Reading swaps in a minibinder against bacterial dUTP diphosphatase

The target is bacterial dUTP diphosphatase, or possibly one domain of it: MKIEIKKLDPDAILPVFAHPGDAGLDLYSIENIELKPGDRMLCGTGIGMKIPDNYTGLIWDRSGLAVKEGIISIAGVVDSGYRGEIKVALVNLGQNSYEIKRGEKIAQMIIQKFEKPEFIEADKWDDKETSRGEGSFGSTGTN

The starting binder has 88 residues: SLEFQFLLGKFLALKQEAADAVYVVRKGLKDDKEEIRKDLRKIIEKIKEILEEGKNVEVEEDEKILKHLMVEQSEILLVFMEERLEQV

Predicted starting complex, target first:
């Protein structure tokens, strides 16, 4: 599988590609950011990707950063149709401030194949719900 | 596998819940310590459920790394959440 990557910033660091089943591709910061305890910040990578249909990019923690500093990534799903800059949402769960420096590895991305389930809308469920609504109305129906 | 995709979605949502809980505590947005403890215990219980399900879920070959990462990071998340609970 080949994935096109574009430098949206000339100083961006291109990631190292991983095989399916291997560690993800490295994502590098294009910014200097201070993360105080409890901070949530969006960190740019300066790159964009053309992810194939039926795949998604999952932004995942850098293990060392998570273990040592408590810095994790959140909201890290990159759709196959997205062509903008890949940004990493980082949260400091630790008790110490951490400075992310430009050029530092901040996360990894794993390109994962996904299944698309079929959803069927239902008007009502076949369940054993108590008749509390009707029971309440029936209970108060002597009103 | 749809089973793994569902579990992965639960884990990703749980990371957000954990981040929200830590933010609320760190910024002093909630003062009721017992309510804070209740919220943190709920998150900790969910993390433990993910760990149990993650160890047992069958995955495709190309999902094995993600399964390992999910379990590993659930363990890390658990450590930080339990530390926060102790500090309340």
């Amino acid at each position: 599988m080949k994935i096109e990557i574009k430098k949206l910033d000339p100083d961006a660091i291109l990631p190292v590609f991983a095989h399916p089943g291997d560690a993800g591709l490295d994502l590098y910061s294009i910014e200097n950011i201070e993360l105080k305890p409890g901070d949530r910040m969006l960190c740019g990578t300066g790159i964009g990707m053309k992810i194939p249909d039926n795949y998604t990019g999952l932004i995942w923690d850098r293990s060392g950063l998570a273990v040592k500093e408590g810095i994790i990534s959140i909201a890290g799903v990159v759709d196959s149709g997205y062509r903008g800059e890949i940004k990493v949402a980082l949260v400091n769960l630790g008790q110490n401030s951490y400075e992310i420096k430009r050029g530092e590895k901040i996360a990894q991305m794993i390109i994962q194949k996904f299944e698309k389930p079929e959803f069927i809308e239902a008007d009502k469920w076949d369940d054993k719900e108590t008749s509390r609504g009707e029971g309440s109305f029936g209970s108060t129906g002597t009103n | 596998s749809l089973e793994f995709q569902f579990l992965l979605g639960k884990f990703l949502a749980l990371k957000q819940e954990a981040a929200d809980a830590v933010y609320v505590v760190r910024k002093g947005l909630k003062d009721d310590k017992e309510e804070i403890r209740k919220d943190l215990r709920k998150i900790i219980e969910k993390i433990k459920e993910i760990l149990e399900e993650g160890k047992n879920v069958e995955v495709e070959e190309d999902e094995k790394i993600l399964k390992h990462l999910m379990v590993e990071q659930s363990e890390i998340l658990l450590v930080f959440m339990e530390e926060r609970l102790e500090q309340v």

The binder lays helices 1 and 3 across a site made largely of strands and loops. Binder Leu8, Phe11, Leu66, Leu69, Met70 and Gln73 gather around target Trp60, while binder Lys15 and Asp20 form salt bridges with target Asp61 and Arg40, respectively. All structures and binding changes here are computed, and none is confirmed by measurement. Each mutant carries swaps in the binder and is compared with the incumbent, the best design so far.

Problem: Does Leu2→Asn + Ile65→Thr improve complementarity with the target?

Solution: No, predicted binding is about unchanged. Asn2, on helix 1, only grazes target Glu115, where leucine lies against both Glu115 and Pro117. On helix 3, position 65 trades target Gly21 and Asp22 for Ala23. The original contacts seem dispensable.

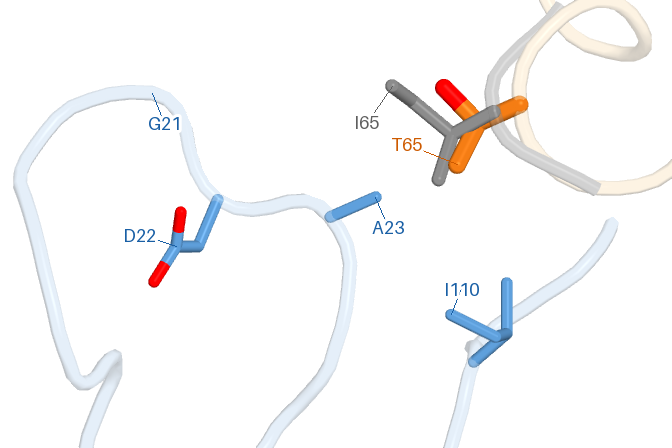
Ile65→Thr is shown with the old side chain gray, the new one orange, and target Gly21, Asp22, Ala23 and Ile110 blue. Each close-up shows one of several predicted models, with close polar atoms joined by dashes; some don't hold up in repeat predictions, and the text doesn't count them.

Problem: Is the Gln5→Arg mutant predicted to be a stronger binder?

Solution: No, it is expected to bind about as well. Arginine keeps this helix 1 position against target Phe114 but loses glutamine's hydrogen bond to the target's Glu115 backbone. A new bond from binder Arg84 to target Gly94 replaces that from binder Arg26.

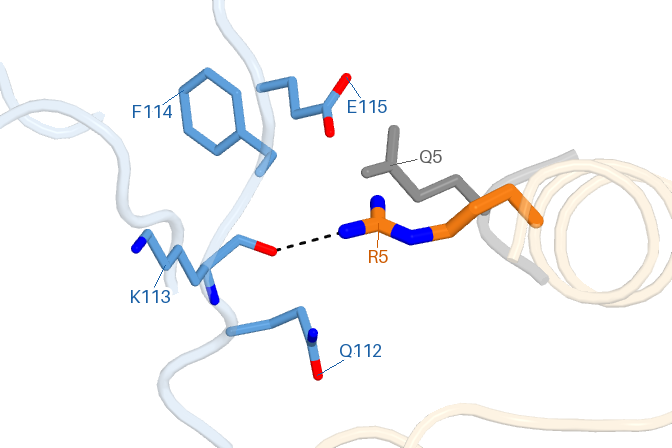
Gln5→Arg is shown with target Phe114 and Glu115.

Problem: What verdict would you give Arg26→Leu?

Solution: Favourable; predicted binding goes up, and this mutant becomes the incumbent. Arginine on helix 1 touches target Pro37, Gly38 and Gln95 and hydrogen-bonds to the Gly94 backbone. Leucine keeps only Pro37, while binder Arg84 takes over the bond. A compact nonpolar side chain may suit the proline ring better than a long, charged one.

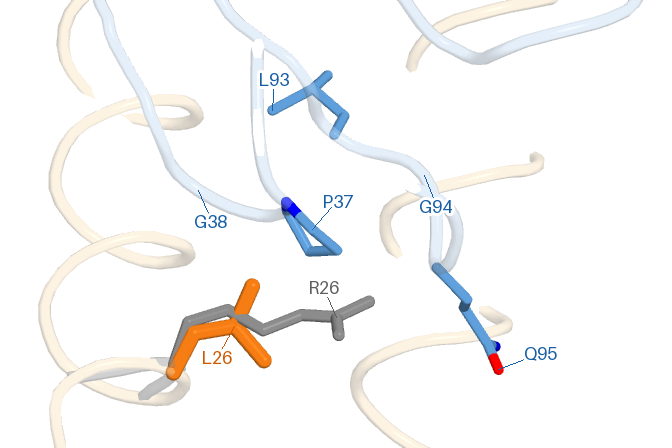
Arg26→Leu is shown with target Pro37, Gly38, Gly94 and Gln95.

Problem: Does Gln73→Lys reduce the binder's predicted affinity?

Solution: No, it leaves it about as is. Both side chains reach from helix 3 to target Trp60 and Asp61, and lysine adds hydrogen bonds to target Ser63 and the Asp61 backbone. The cost of taking a charge out of water may cancel that gain.

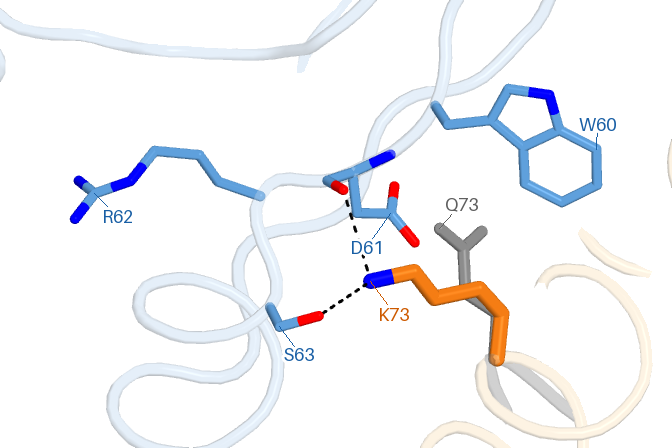
Gln73→Lys is shown with target Trp60, Asp61 and Ser63.

Problem: Does Ala19→Ile improve complementarity at the interface?

Solution: No, modelled binding worsens greatly. This helix 1 position still meets target Val91, but binder Phe80 leaves target Leu93 and Gly94, and binder Arg84 loses its bond to that glycine. The extra bulk probably props the binder away from this loop.

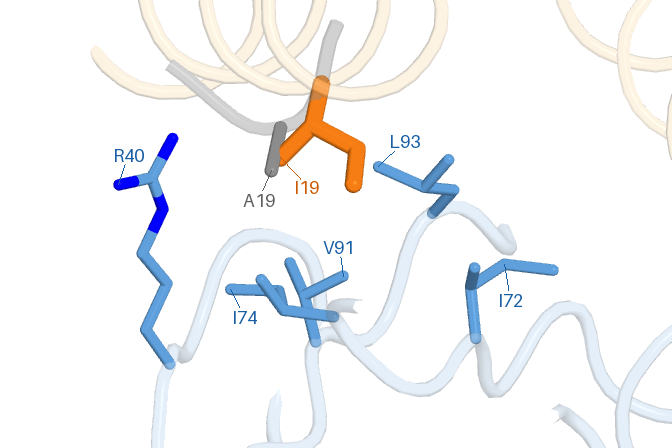
Ala19→Ile is shown with target Arg40, Val91 and Leu93.

Problem: Is the Asp62→Leu + Arg84→Met mutant predicted to bind more strongly?

Solution: No, it is computed to be far weaker. In the incumbent's helix 3, Asp62 skims target Gln112 and Lys113, and Arg84 hydrogen-bonds to the backbone of target Leu93 and Gly94. Methionine's side chain cannot donate such bonds, but the mutant has no reliable modelled placement, and neither swap can be blamed alone.

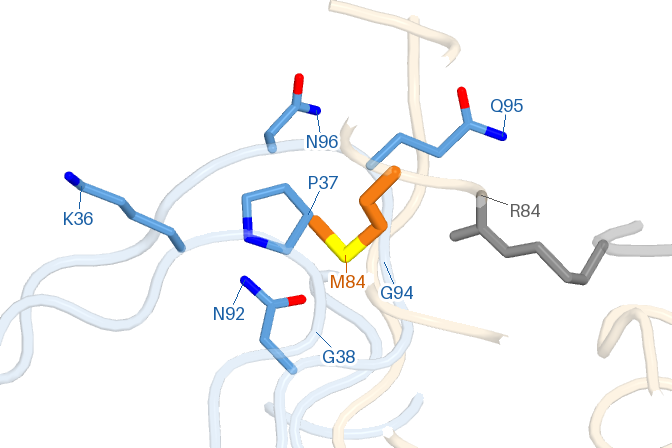
Arg84→Met is overlaid on the incumbent's pose, near target Pro37, Gly94 and Gln95.

Problem: What verdict would you give Lys15→Trp?

Solution: Unfavourable; predicted binding falls sharply. Tryptophan on helix 1 keeps contact with target Ile72 and the Ser73 backbone and adds Ile74, but forfeits the salt bridge to target Asp61. Helix 3 also loses contacts with target Ala66 and Gly94, so both lost charge and added bulk may matter.

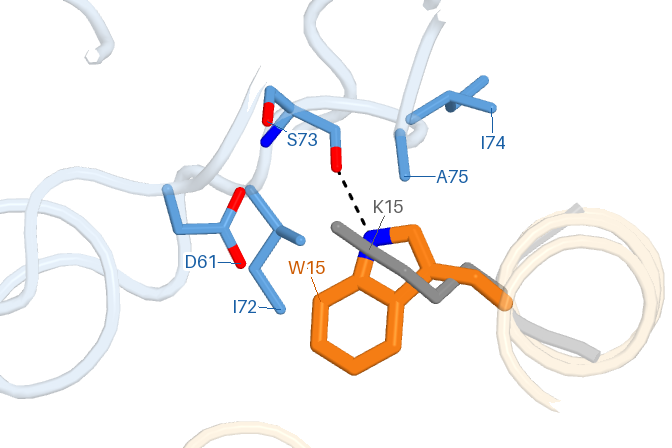
Lys15→Trp is shown with target Asp61, Ile72, Ser73 and Ile74.

Problem: Does Ala19→Leu reduce the binder's predicted affinity?

Solution: Yes, by a large margin. Leucine exchanges target Val91 for Ile72, Ile74 and Leu93, yet binder Phe80 and Arg84 again let go of target Gly94. As with isoleucine, there seems to be too little room, however attractive the new hydrophobic contacts look.

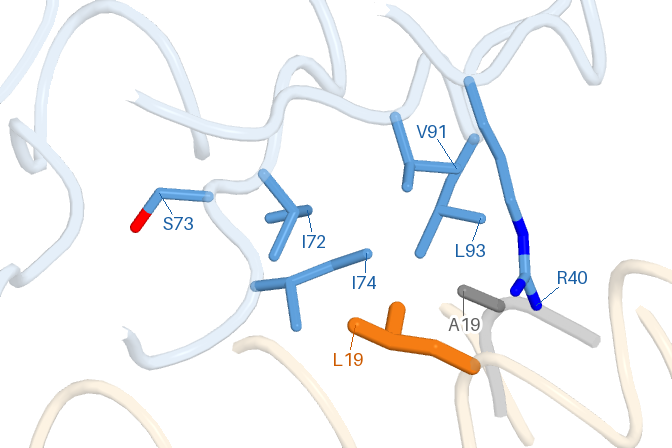
Ala19→Leu is shown with target Ile72, Ile74, Val91 and Leu93.

Problem: Does Leu2→Phe + Ile76→Val improve the fit to the target?

Solution: No, computed binding is essentially unchanged. Phe2 finds no lasting partner in place of target Glu115 and Pro117, again suggesting that this tip contributes little. On helix 3, the smaller Val76 still covers target Ala66 and Val67.

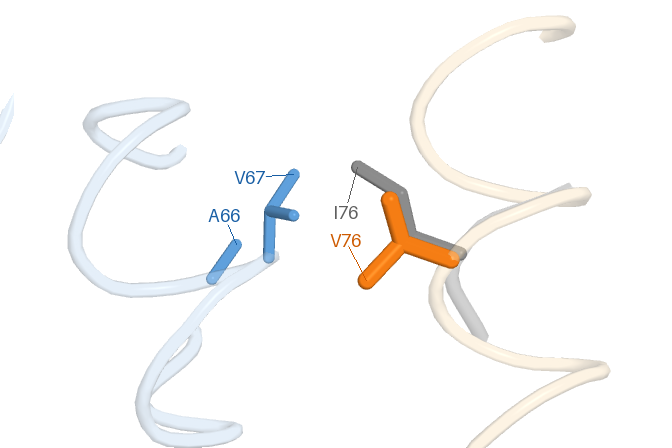
Ile76→Val is shown with target Ala66 and Val67.

Problem: Is the Leu77→Lys mutant predicted to be a stronger binder?

Solution: No, it is expected to be weaker. Leucine on helix 3 only brushes target Ile72 and Leu93, whereas lysine rests on Ile72 and forms a salt bridge with target Asp61. These gains do not explain the decline; perhaps a charge is costly in such nonpolar surroundings.

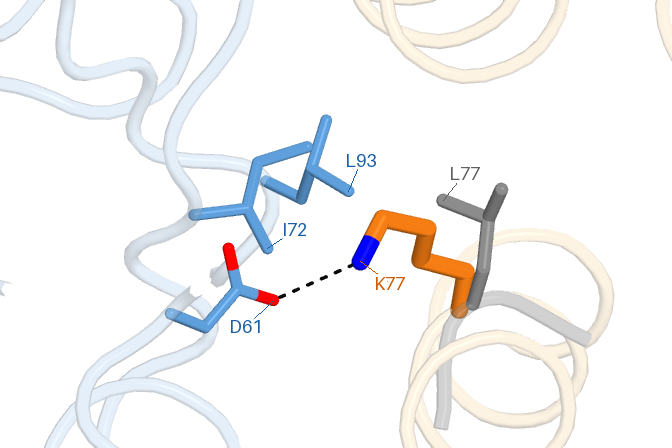
Leu77→Lys is shown with target Asp61, Ile72 and Leu93.

Problem: What verdict would you give Ala19→Tyr?

Solution: Unfavourable; predicted binding drops steeply. Alanine sits against target Val91 with its backbone bonded to target Arg40, but the tyrosine mutant cannot be placed with confidence. Crowding is the likely cause, as it would account for isoleucine and leucine too.

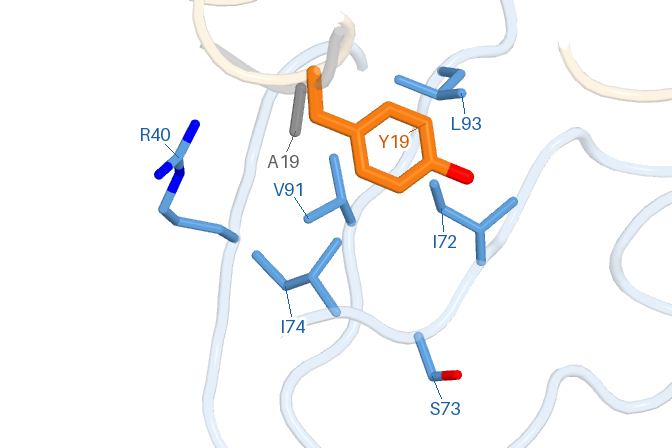
Ala19→Tyr is overlaid on the incumbent's pose, near target Arg40, Ile74 and Val91.

Problem: Does Asp62→Asn reduce the binder's predicted affinity?

Solution: No, it stays about level. Either side chain scarcely reaches target Gln112 and Lys113, so the negative charge appears unnecessary. This casts suspicion on Arg84→Met in the earlier pair, though it does not clear leucine at position 62.

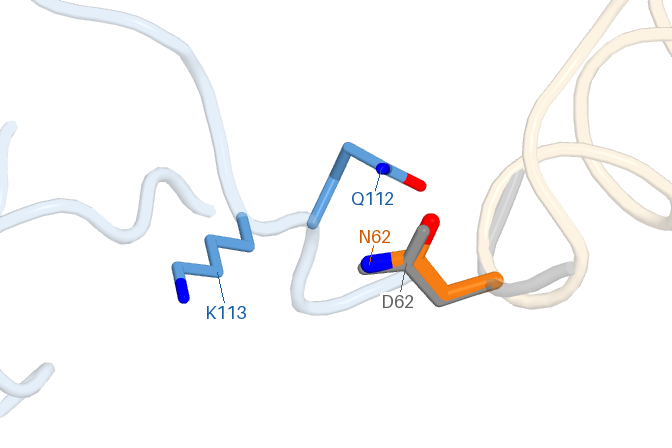
Asp62→Asn is shown with target Gln112 and Lys113.

Problem: Does Asp20→Glu + Gln73→Glu improve complementarity?

Solution: No, modelled binding hardly moves. Position 20 on helix 1 loses its salt bridge to target Arg40. Glu73 stays against target Trp60 and Asp61, bringing like charges together. Both changes look costly, and the contacts do not explain why the pair is tolerated.

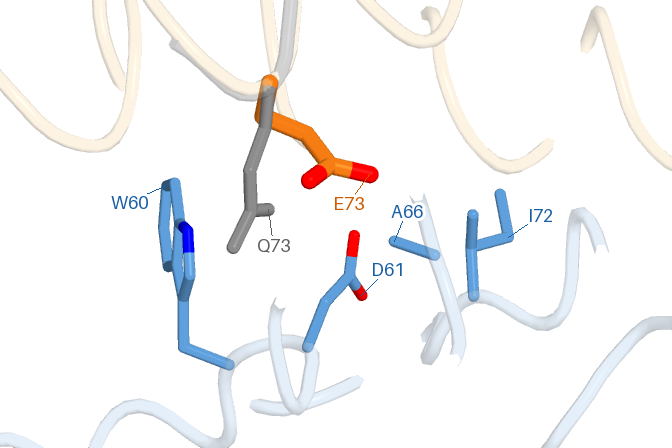
Gln73→Glu is shown with target Trp60 and Asp61.

Problem: Is the Leu69→Lys mutant predicted to bind more strongly?

Solution: No, it is expected to bind about as well. Lysine's carbon chain apparently stands in for leucine on helix 3, against target Trp60 and Ile110. It adds a hydrogen bond to target Gln108, while binder Leu66 slips off target Ile110.

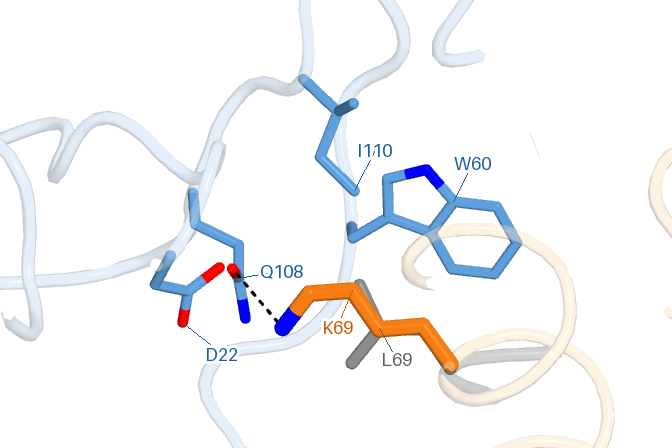
Leu69→Lys is shown with target Trp60, Gln108 and Ile110.

Problem: What verdict would you give Leu12→Phe?

Solution: Favourable; predicted binding rises, and the swap joins Arg26→Leu in the incumbent. Leucine on helix 1 makes only glancing contact with target Val77, whereas phenylalanine reaches target Leu58, Trp60 and Gly76. The ring probably fills spare space over this hydrophobic patch. Binder Lys15 and Gln73 also gain hydrogen bonds, to target Ser73 and the Asp61 backbone respectively.

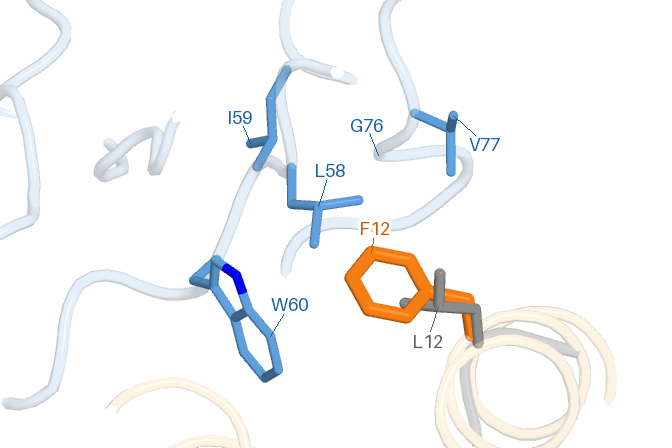
Leu12→Phe is shown with target Leu58, Trp60, Gly76 and Val77.

Problem: Does Glu83→Asp reduce the binder's predicted affinity?

Solution: No, it leaves it much the same. Glutamate on helix 3 just grazes target Gln95, and the shorter aspartate has no consistent partner, so there is probably little to lose.

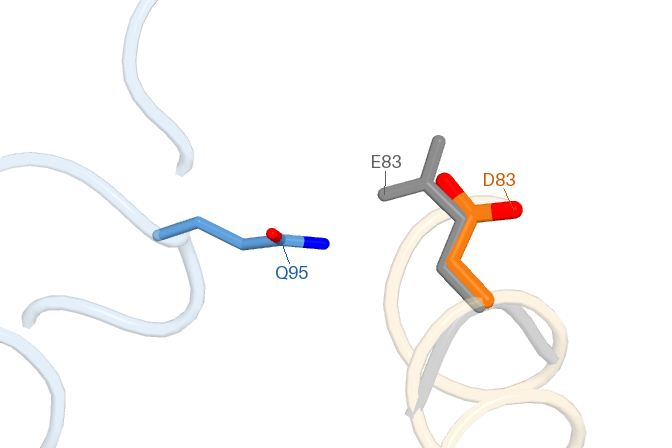
Glu83→Asp is shown with target Gln95.

Problem: Does Leu66→Asn + Phe80→Leu improve complementarity with the target?

Solution: Yes, predicted binding improves, and both helix 3 swaps enter the incumbent. Asn66 gives up leucine's packing against target Leu58 and Gln112, stays against Trp60 and Ile110, and hydrogen-bonds to Trp60 and Gln112. Leu80 retains target Gly70 and Leu93 but releases Gly94, and binder Phe12 now also meets target Val77. The amide may satisfy polar groups that leucine only covers, but neither swap is tested alone, so the credit belongs to the pair.

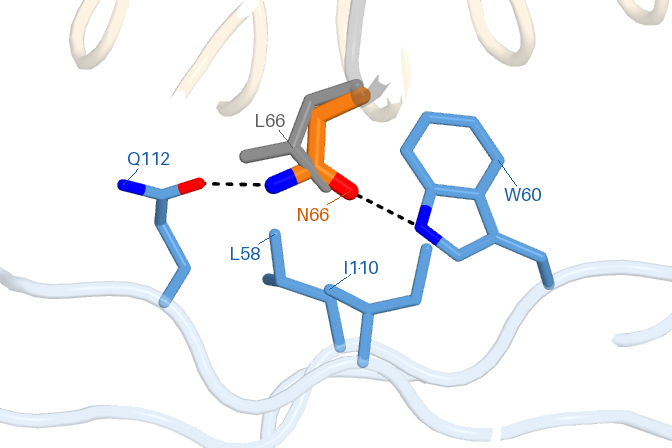
Leu66→Asn is shown with target Leu58, Trp60, Ile110 and Gln112.

The best design of the series carries Leu12→Phe + Arg26→Leu + Leu66→Asn + Phe80→Leu. Its interface is confidently modelled, and it is predicted to bind far better than the start.

Its sequence is: SLEFQFLLGKFFALKQEAADAVYVVLKGLKDDKEEIRKDLRKIIEKIKEILEEGKNVEVEEDEKINKHLMVEQSEILLVLMEERLEQV

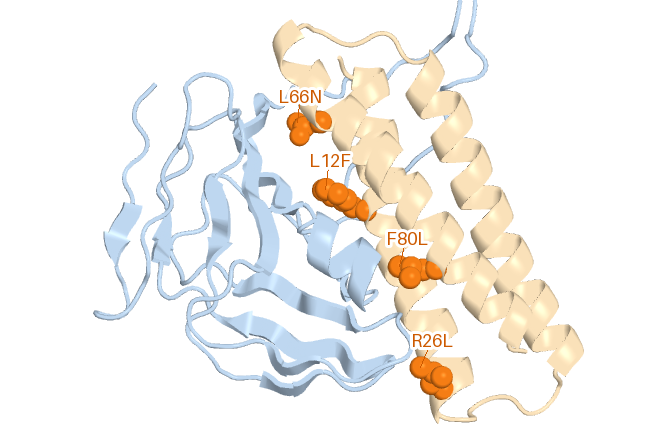
The final complex shows the target in pale blue and the binder in pale orange, with side chains that differ from the start as orange spheres.

What does this target want from a binder? The predictions favour a mostly hydrophobic cluster around target Trp60, built from binder Leu8, Phe11, Leu69 and Met70 with an aromatic ring at position 12. They favour leucine at position 26 against target Pro37 and, as a pair, a small amide at 66 with leucine at 80. They also support keeping binder Lys15 beside target Asp61 and, less certainly, binder Arg84 on the backbone of target Leu93 and Gly94.

Binder positions 2, 5, 20, 65, 69, 73, 76 and 83 tolerate the swaps tried, some only tested in pairs, without predicted gain. The predictions argue against lysine at 77, tryptophan at 15 and, most consistently, bulk at 19, where alanine outranks every larger side chain tried.